Editing a minibinder against a SnoaL-like protein from Chitinophagaceae

Target, the SnoaL-like protein: MSKDPMQLKSFFERYAVLSSGGPLPELADCYAESFIVAGPEGNAAFRNDDAFARWLEQVAVKNREYGLRVMEVVGINELPLNDLYTGAIVTWGAQFEKTGAEQIRFKITYFLSLLDDKPKIIMYISDQSQEALMKSKGLL

Starting binder and first reference: REVEYEDLSPKEREMLEEMMASGNFPELAGAHPAFEAALLAAAEDDDDNNFYYIFGRAFRVYVNLRRRLR

The predicted pose of the binder on its target:
Amino acid sequence: MSKDPMQLKSFFERYAVLSSGGPLPELADCYAESFIVAGPEGNAAFRNDDAFARWLEQVAVKNREYGLRVMEVVGINELPLNDLYTGAIVTWGAQFEKTGAEQIRFKITYFLSLLDDKPKIIMYISDQSQEALMKSKGLL
Amino acid sequence: REVEYEDLSPKEREMLEEMMASGNFPELAGAHPAFEAALLAAAEDDDDNNFYYIFGRAFRVYVNLRRRLR
Repeated sequence: MSKDPMQLKSFFERYAVLSSGGPLPELADCYAESFIVAGPEGNAAFRNDDAFARWLEQVAVKNREYGLRVMEVVGINELPLNDLYTGAIVTWGAQFEKTGAEQIRFKITYFLSLLDDKPKIIMYISDQSQEALMKSKGLL
Repeated sequence: REVEYEDLSPKEREMLEEMMASGNFPELAGAHPAFEAALLAAAEDDDDNNFYYIFGRAFRVYVNLRRRLR
């Protein structure tokens, strides 16, 4: 399996395009058959099944209604592990119709399996972006 | 400053009840990074009919309930 940093960049740039309104089955295909989600609220394991696909579809509709223009990879900091698995801290930048040229920026840490021909997300960790959301509205 | 269950609108309470019943919605926010971006953007919008605003307020109570049960 490749250790080429350009393959991680290519993966996340494709993932960004898919997250900007691309084909949802291809977005789901970026995830392993099972994966772990972690964040300030806790962690859970999920299956890459029909319920997950329906969630992605619902989100895509809501994002379009809210005016999503584009998701961009602002930066990637690799967390190397071994030949079969790697980590990446991705800084996202998002633009909406109402934000104009201003980007909403946040970080998610991903862990990827390199066992297959294509990288697959096996875990992600949301940083404190959800907490920042709540603080900005006085919810924290 | 903290949002309690009693502070939630009927729409926000319904969202919270869905979160509690499923256990999955808030944890999946990052599975579509644009969803997390929209939550952040909506926090500055203050539109109480906005789905992302409703989600955000319900999520705060959800997190507090999860912390109390630890």

All structures and outcomes here came from computed predictions of the interface, with no affinities measured.

Mutant 1 combined A34N, G56Y and R70L, and it underperformed in silico. Binder Ala34, in helix 3, had rested against target Leu68 and Met71, while the other two positions only grazed the target. A polar asparagine may have suited that greasy spot poorly, but the mutant had no reliable pose and no edit was isolated.

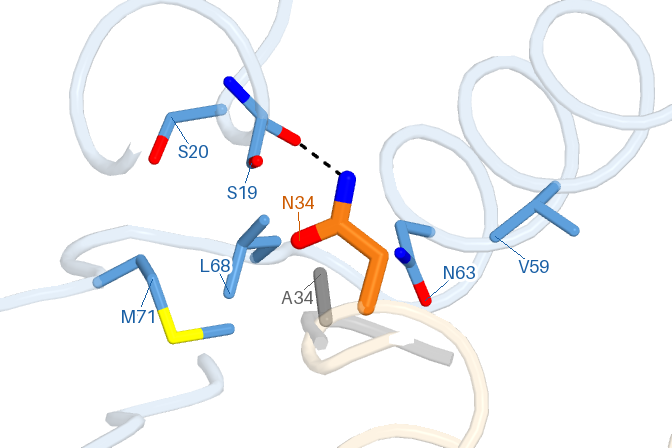
A34N near target Leu68 and Met71, with the old side chain gray, the new one orange and target residues blue. Throughout, dashed lines are the polar contacts of just the one model drawn; a bond that most other predictions lack is treated as absent in the text.

Mutant 2, L40V, had a negative predicted effect. Leu40 had reached from binder helix 3 to target Ile104, Phe106 and Leu133. Valine is shorter and less comfortable in a helix, so it probably filled this hydrophobic patch less well, although its placement was uncertain.

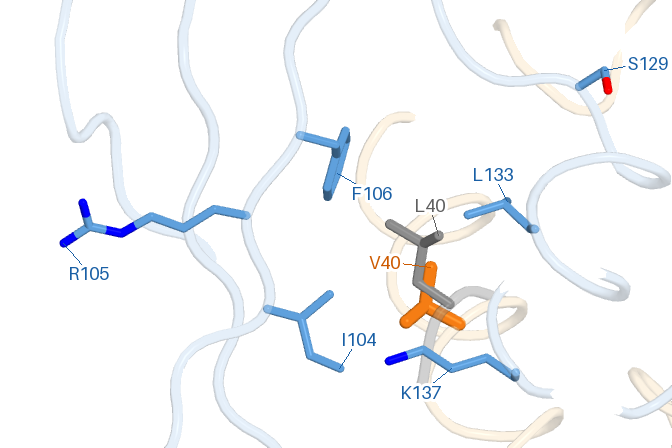
L40V beside target Ile104, Phe106 and Leu133.

With A37M, F59V and R67K, mutant 3 underperformed in silico. Binder Ala37 had sat against target Phe96 and Phe106, and binder Phe59 against target Glu41 and Gln130. Crowding at the first site or lost surface at the second could explain this, but no dependable pose emerged.

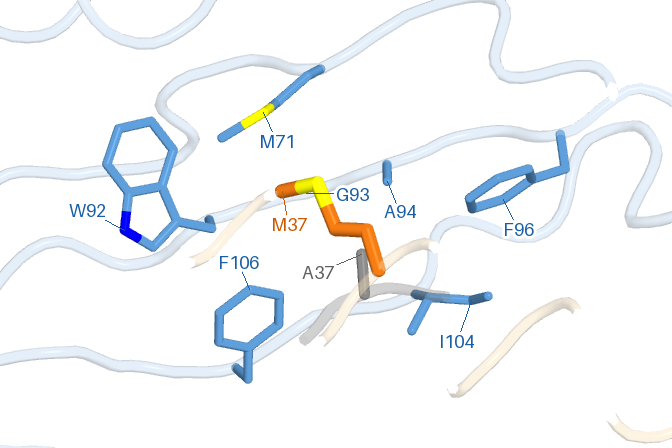
A37M among target Trp92, Phe96 and Phe106.

For mutant 4, N50I, the predicted effect was negative. The binder's loop residue Asn50 had leaned on target Tyr66. Isoleucine may have disturbed the loop's shape, though the new complex was too uncertain to tell.

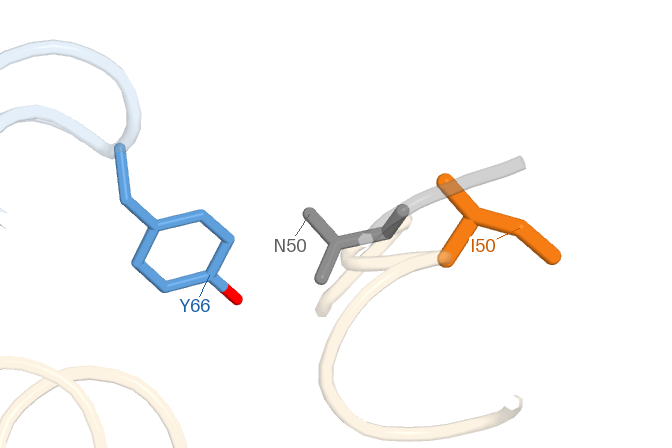
N50I laid onto the reference pose, beside target Tyr66.

Mutant 5 paired A38V with A41Y and underperformed in silico. Both helix 3 alanines had touched target Phe96, and Ala41 also met target Tyr66. Either larger side chain might have fitted badly, and the binder could not be placed reliably.

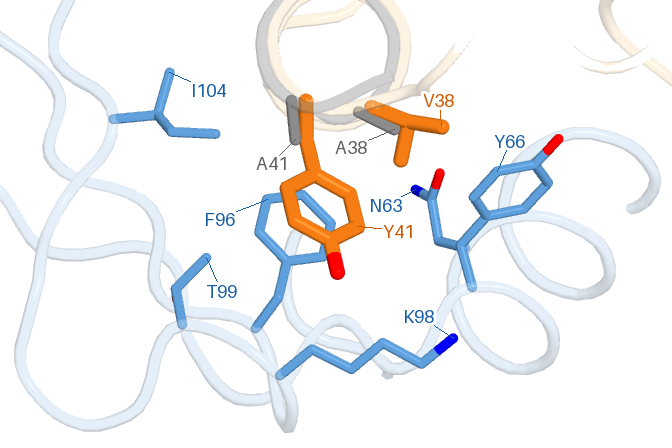
A41Y and A38V near target Tyr66 and Phe96.

N24G and E27A, in mutant 6, had a roughly neutral predicted effect and were not kept. In binder helix 2, Asn24 had brushed target Phe46, while Glu27 lay against it and hydrogen bonded through its backbone to target Tyr124. Neither side chain seemed essential, though the new pose was doubtful.

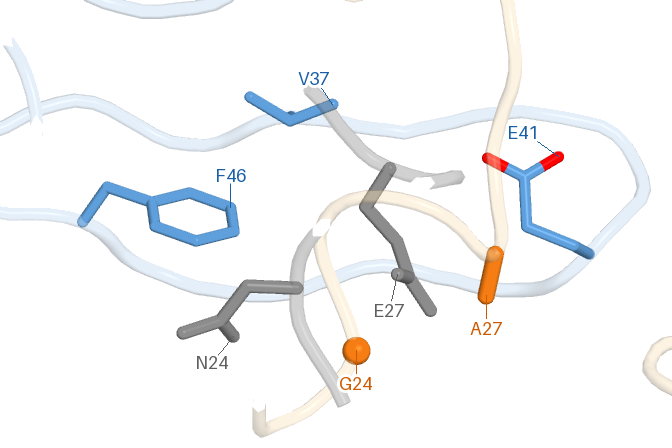
E27A and N24G laid onto the reference pose, near target Val37, Glu41 and Phe46.

Mutant 7, R57A, underperformed in silico. Arg57 in binder helix 4 had made no consistent target contact and the mutant's pose was unresolved, so contacts did not explain the result.

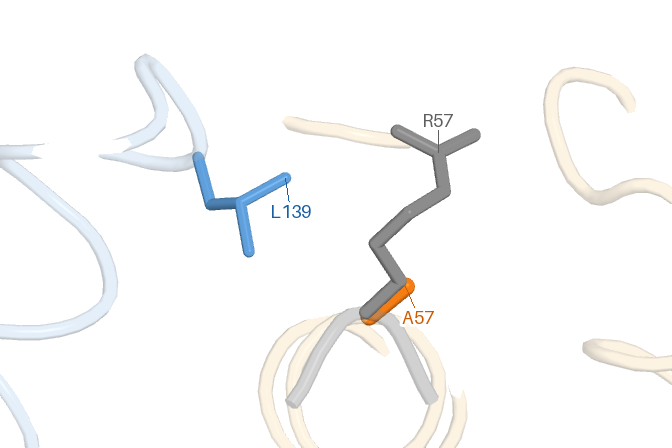
R57A laid onto the reference pose, with target Leu139.

The predicted effect of mutant 8, carrying R1W, E36A and A37Q, was negative. Binder Glu36 and Ala37 had both met target Phe106, whereas Arg1 had no regular partner. Glutamine may have been too large or polar beside that ring, but without a trustworthy pose this remained a guess.

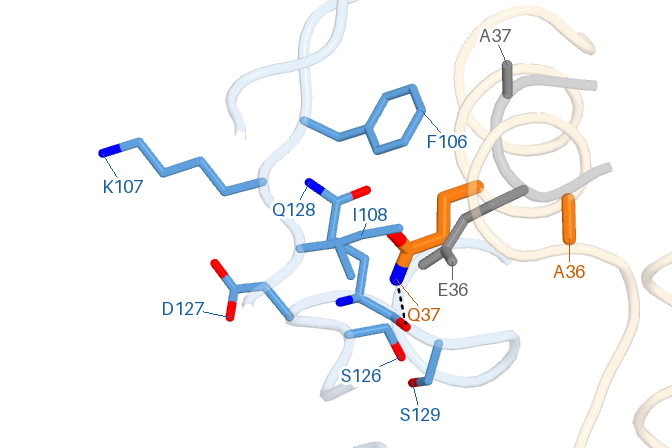
A37Q and E36A near target Phe106, Ile108 and Ser126.

Mutant 9 brought together A37K, Y52P and R57N, and underperformed in silico. Binder Tyr52 had lain against target Lys62 and Tyr66 and hydrogen bonded to target Asn63. Proline cannot reproduce those contacts and can distort a helix, while lysine brought charge to an aromatic site. Either could have hurt, and the model settled on no clear pose.

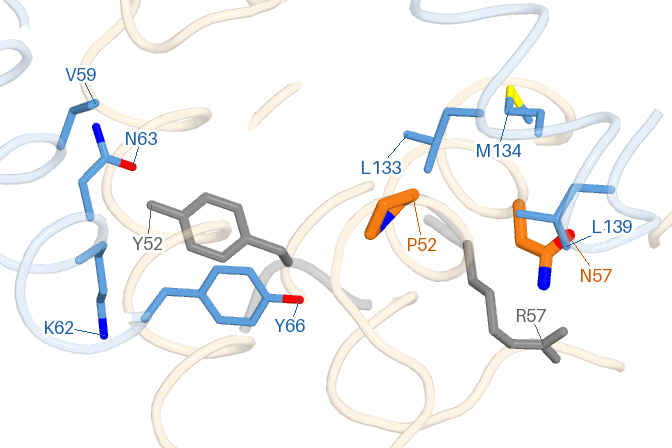
Y52P and R57N laid onto the reference pose, with target Lys62, Asn63 and Tyr66.

Mutant 10, E27L, outperformed the starting design in silico and became the reference. Binder position 27 gave up its contacts with target Phe46 and Tyr124 and lay against target Glu41, while binder Asn24 picked up target Ala44. Removing an acid near Glu41 may have helped. Alanine had brought no gain alongside N24G, however, so leucine's larger surface possibly mattered too.

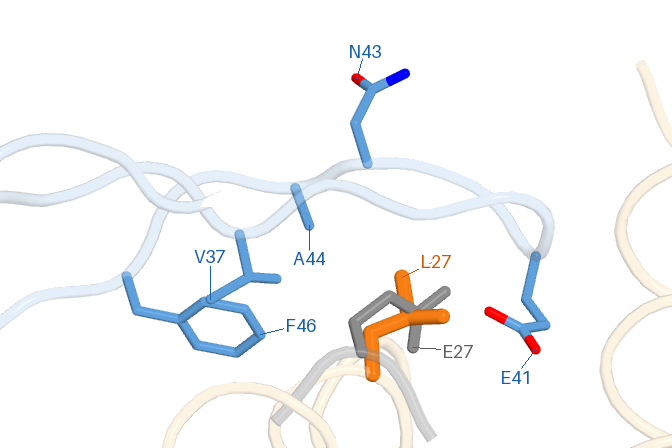
E27L near target Glu41, Ala44 and Phe46.

Mutant 11 added A41L and E44R, with a positive predicted effect, and both were carried forward. In the reference, binder Ala41 touched target Phe96 and Ile104; leucine kept these and also reached Tyr66, Lys98 and Thr99. One helical turn along, binder Glu44 had sat near the like charge of target Glu102, and arginine turned that into a salt bridge. Both changes made chemical sense, but their contributions could not be separated.

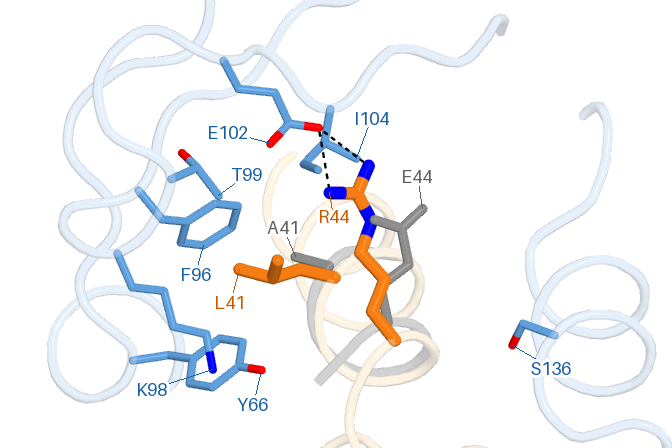
A41L and E44R with target Tyr66, Phe96, Glu102 and Ile104.

L28A, mutant 12, outperformed the reference in silico and replaced it. Leu28 in binder helix 2 had contacted target Phe35, Phe46, Phe52 and Trp55. Alanine retained only Phe46 and the backbone hydrogen bond to Trp55, but binder Phe25 now reached target Phe46 and Phe52. The smaller residue apparently let its neighbor settle into the aromatic cluster, outweighing a few contacts lost elsewhere.

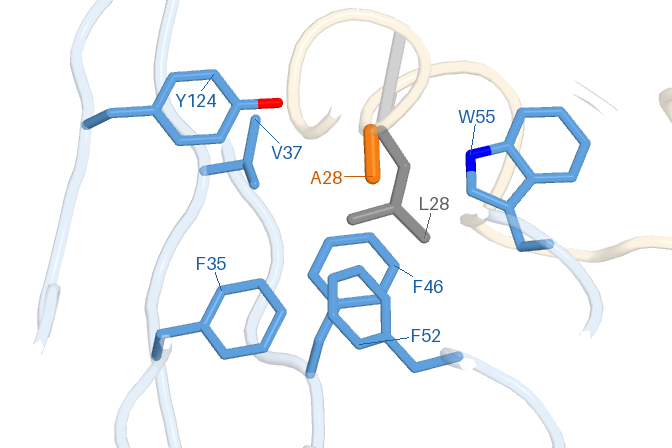
L28A among target Phe35, Phe46, Phe52 and Trp55.

In mutant 13, A38G, the predicted effect was strongly negative. Binder Ala38 had nestled against target Tyr66 and Phe96, and the glycine version had no credible pose. Losing the methyl group probably cost both packing and stability in helix 3.

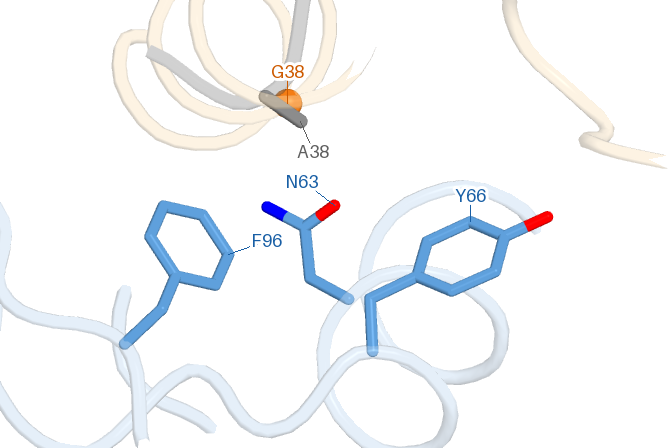
A38G beside target Asn63, Tyr66 and Phe96.

Mutant 14 carried H32N, G56L and R60Q, outperformed the reference in silico, and took its place. In the binder loop before helix 3, His32 had touched target Ser19, Leu27, Val59 and Ala60 and hydrogen bonded to Asn63. Asparagine kept Ser19 and Val59 and bonded to the Ser19 backbone instead. In binder helix 4, Leu56 reached target Gln130 and Met134 where glycine had offered nothing steady, while Gln60 only skimmed target Glu131, the arginine's former partner. The new hydrogen bond and added nonpolar surface were both plausible contributors.

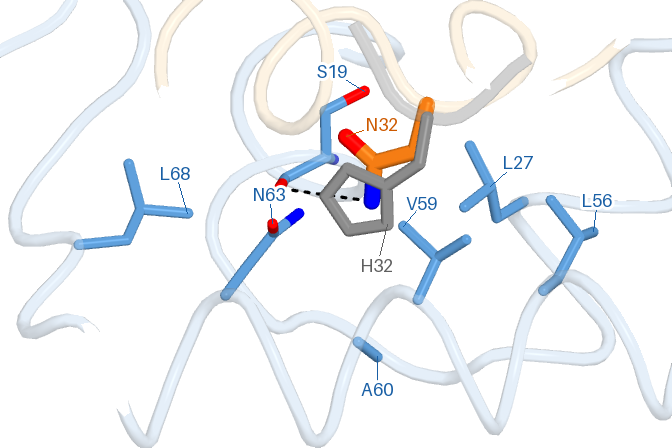
H32N near target Ser19, Val59 and Asn63.

Mutant 15, F35K, underperformed by a wide margin in silico. Binder Phe35 in helix 3 had covered target Val59. A charged, flexible lysine was presumably a poor match for that nonpolar surface, and the binder's position became uncertain.

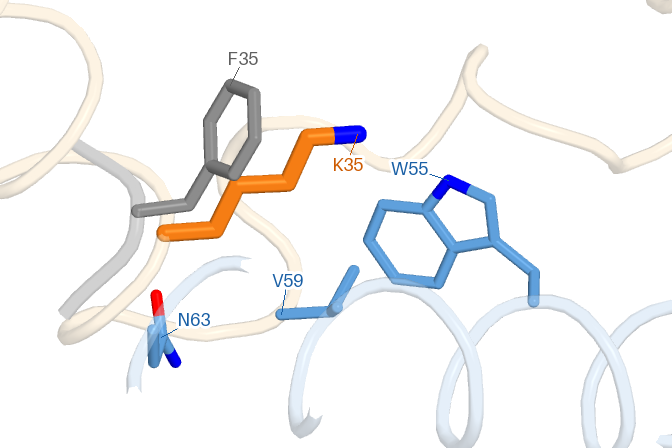
F35K beside target Trp55, Val59 and Asn63.

A29M, E36A and A38G gave mutant 16 a negative predicted effect. Binder Met29 remained marginal to the interface, Ala36 lacked the glutamate's hydrogen bond to target Ser126, and Gly38 hardly reached target Tyr66 and Phe96. The contacts did not clearly explain why the drop was milder than for A38G alone, which had been tried on an earlier reference.

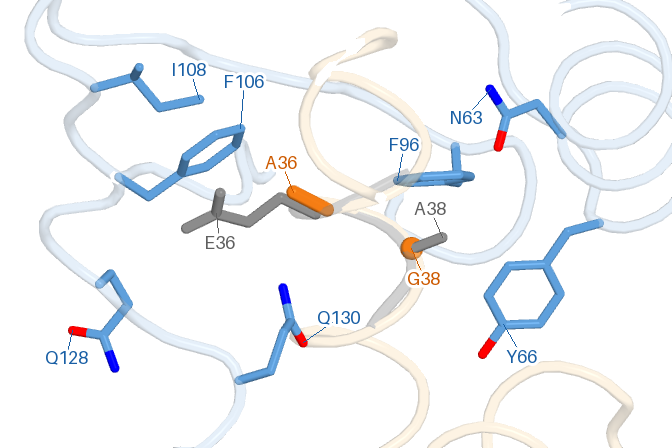
E36A and A38G with target Tyr66, Phe96 and Phe106.

Mutant 17 was E36A alone, and it underperformed in silico. Alanine still touched target Phe106 but could not bond to Ser126. Hydrogen bonds from binder Ala28 to target Trp55 and from binder Asn32 to target Ser19 also disappeared, although binder Asp45 gained one to target Tyr66. The glutamate may therefore have helped seat the surrounding segment.

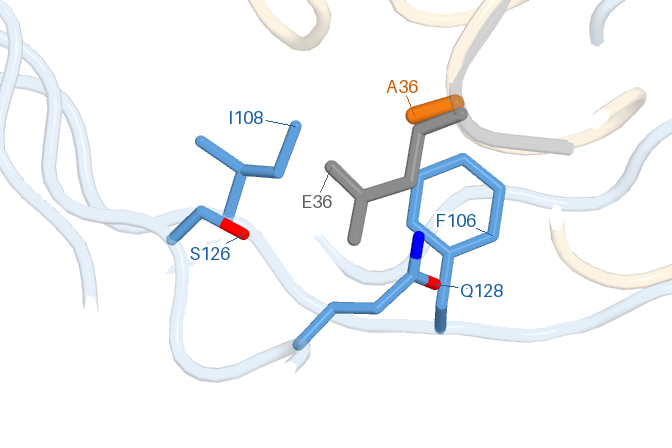
E36A near target Phe106 and Ser126.

For mutant 18, with G30A, F35Q and A38G, the predicted effect was strongly negative. Binder Ala30 kept the backbone bond to target Tyr124, and Gln35 still met target Val59 while bonding to Trp55. However, binder Gly38 lost the alanine's snug fit, and binder Asn24 and Phe25 lost contacts with target Ala44, Phe46 and Ala51. The result agreed with the earlier single edits at positions 35 and 38, without showing each edit's share.

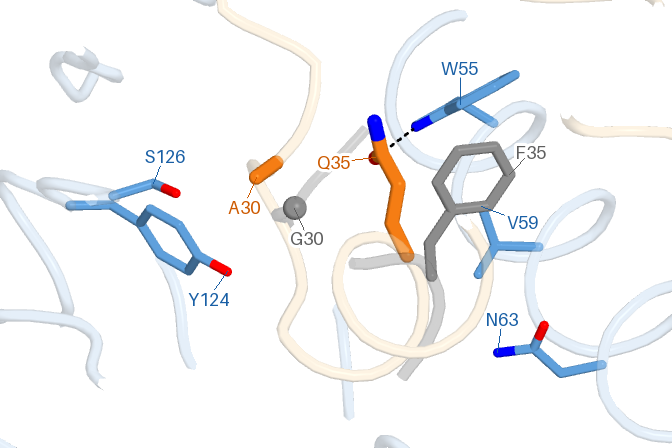
G30A and F35Q with target Trp55, Val59 and Tyr124.

The best design overall was mutant 14, carrying E27L, L28A, H32N, A41L, E44R, G56L and R60Q. It far outperformed the start in silico and had a confidently predicted interface.

Its sequence: REVEYEDLSPKEREMLEEMMASGNFPLAAGANPAFEAALLLAARDDDDNNFYYIFLRAFQVYVNLRRRLR

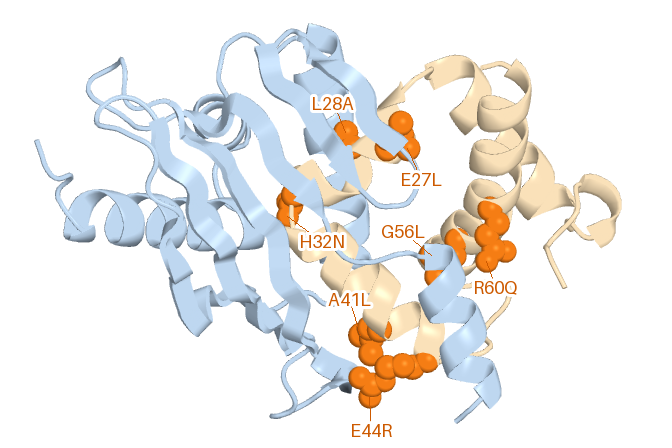
The final complex, with the target pale blue, the binder pale orange and side chains that differ from the start as orange spheres.

The predictions favored a binder whose helix 3 presented a mostly nonpolar face: phenylalanine at 35 against target Val59, alanine at 38 against target Tyr66 and Phe96, and leucines at 40 and 41 around target Ile104. Alanine also seemed preferred at 34 and 37, though those positions changed only in combinations. Favored polar residues had specific partners, with binder Glu36 meeting target Ser126, Arg44 meeting target Glu102, Asn32 meeting target Ser19, and Asn50 and Tyr52 meeting target Tyr66 and Asn63, respectively.

On the flanks, the favored binder had leucine at 27, a small residue at 28 beside an aromatic Phe25, backbone bonds from positions 30 and 31 to target tyrosines, and Leu56 against target Met134. The predictions argued against glycine at 38, lysine at 35, valine at 40, isoleucine at 50, and trimming binder Glu36 or Arg57 to alanine.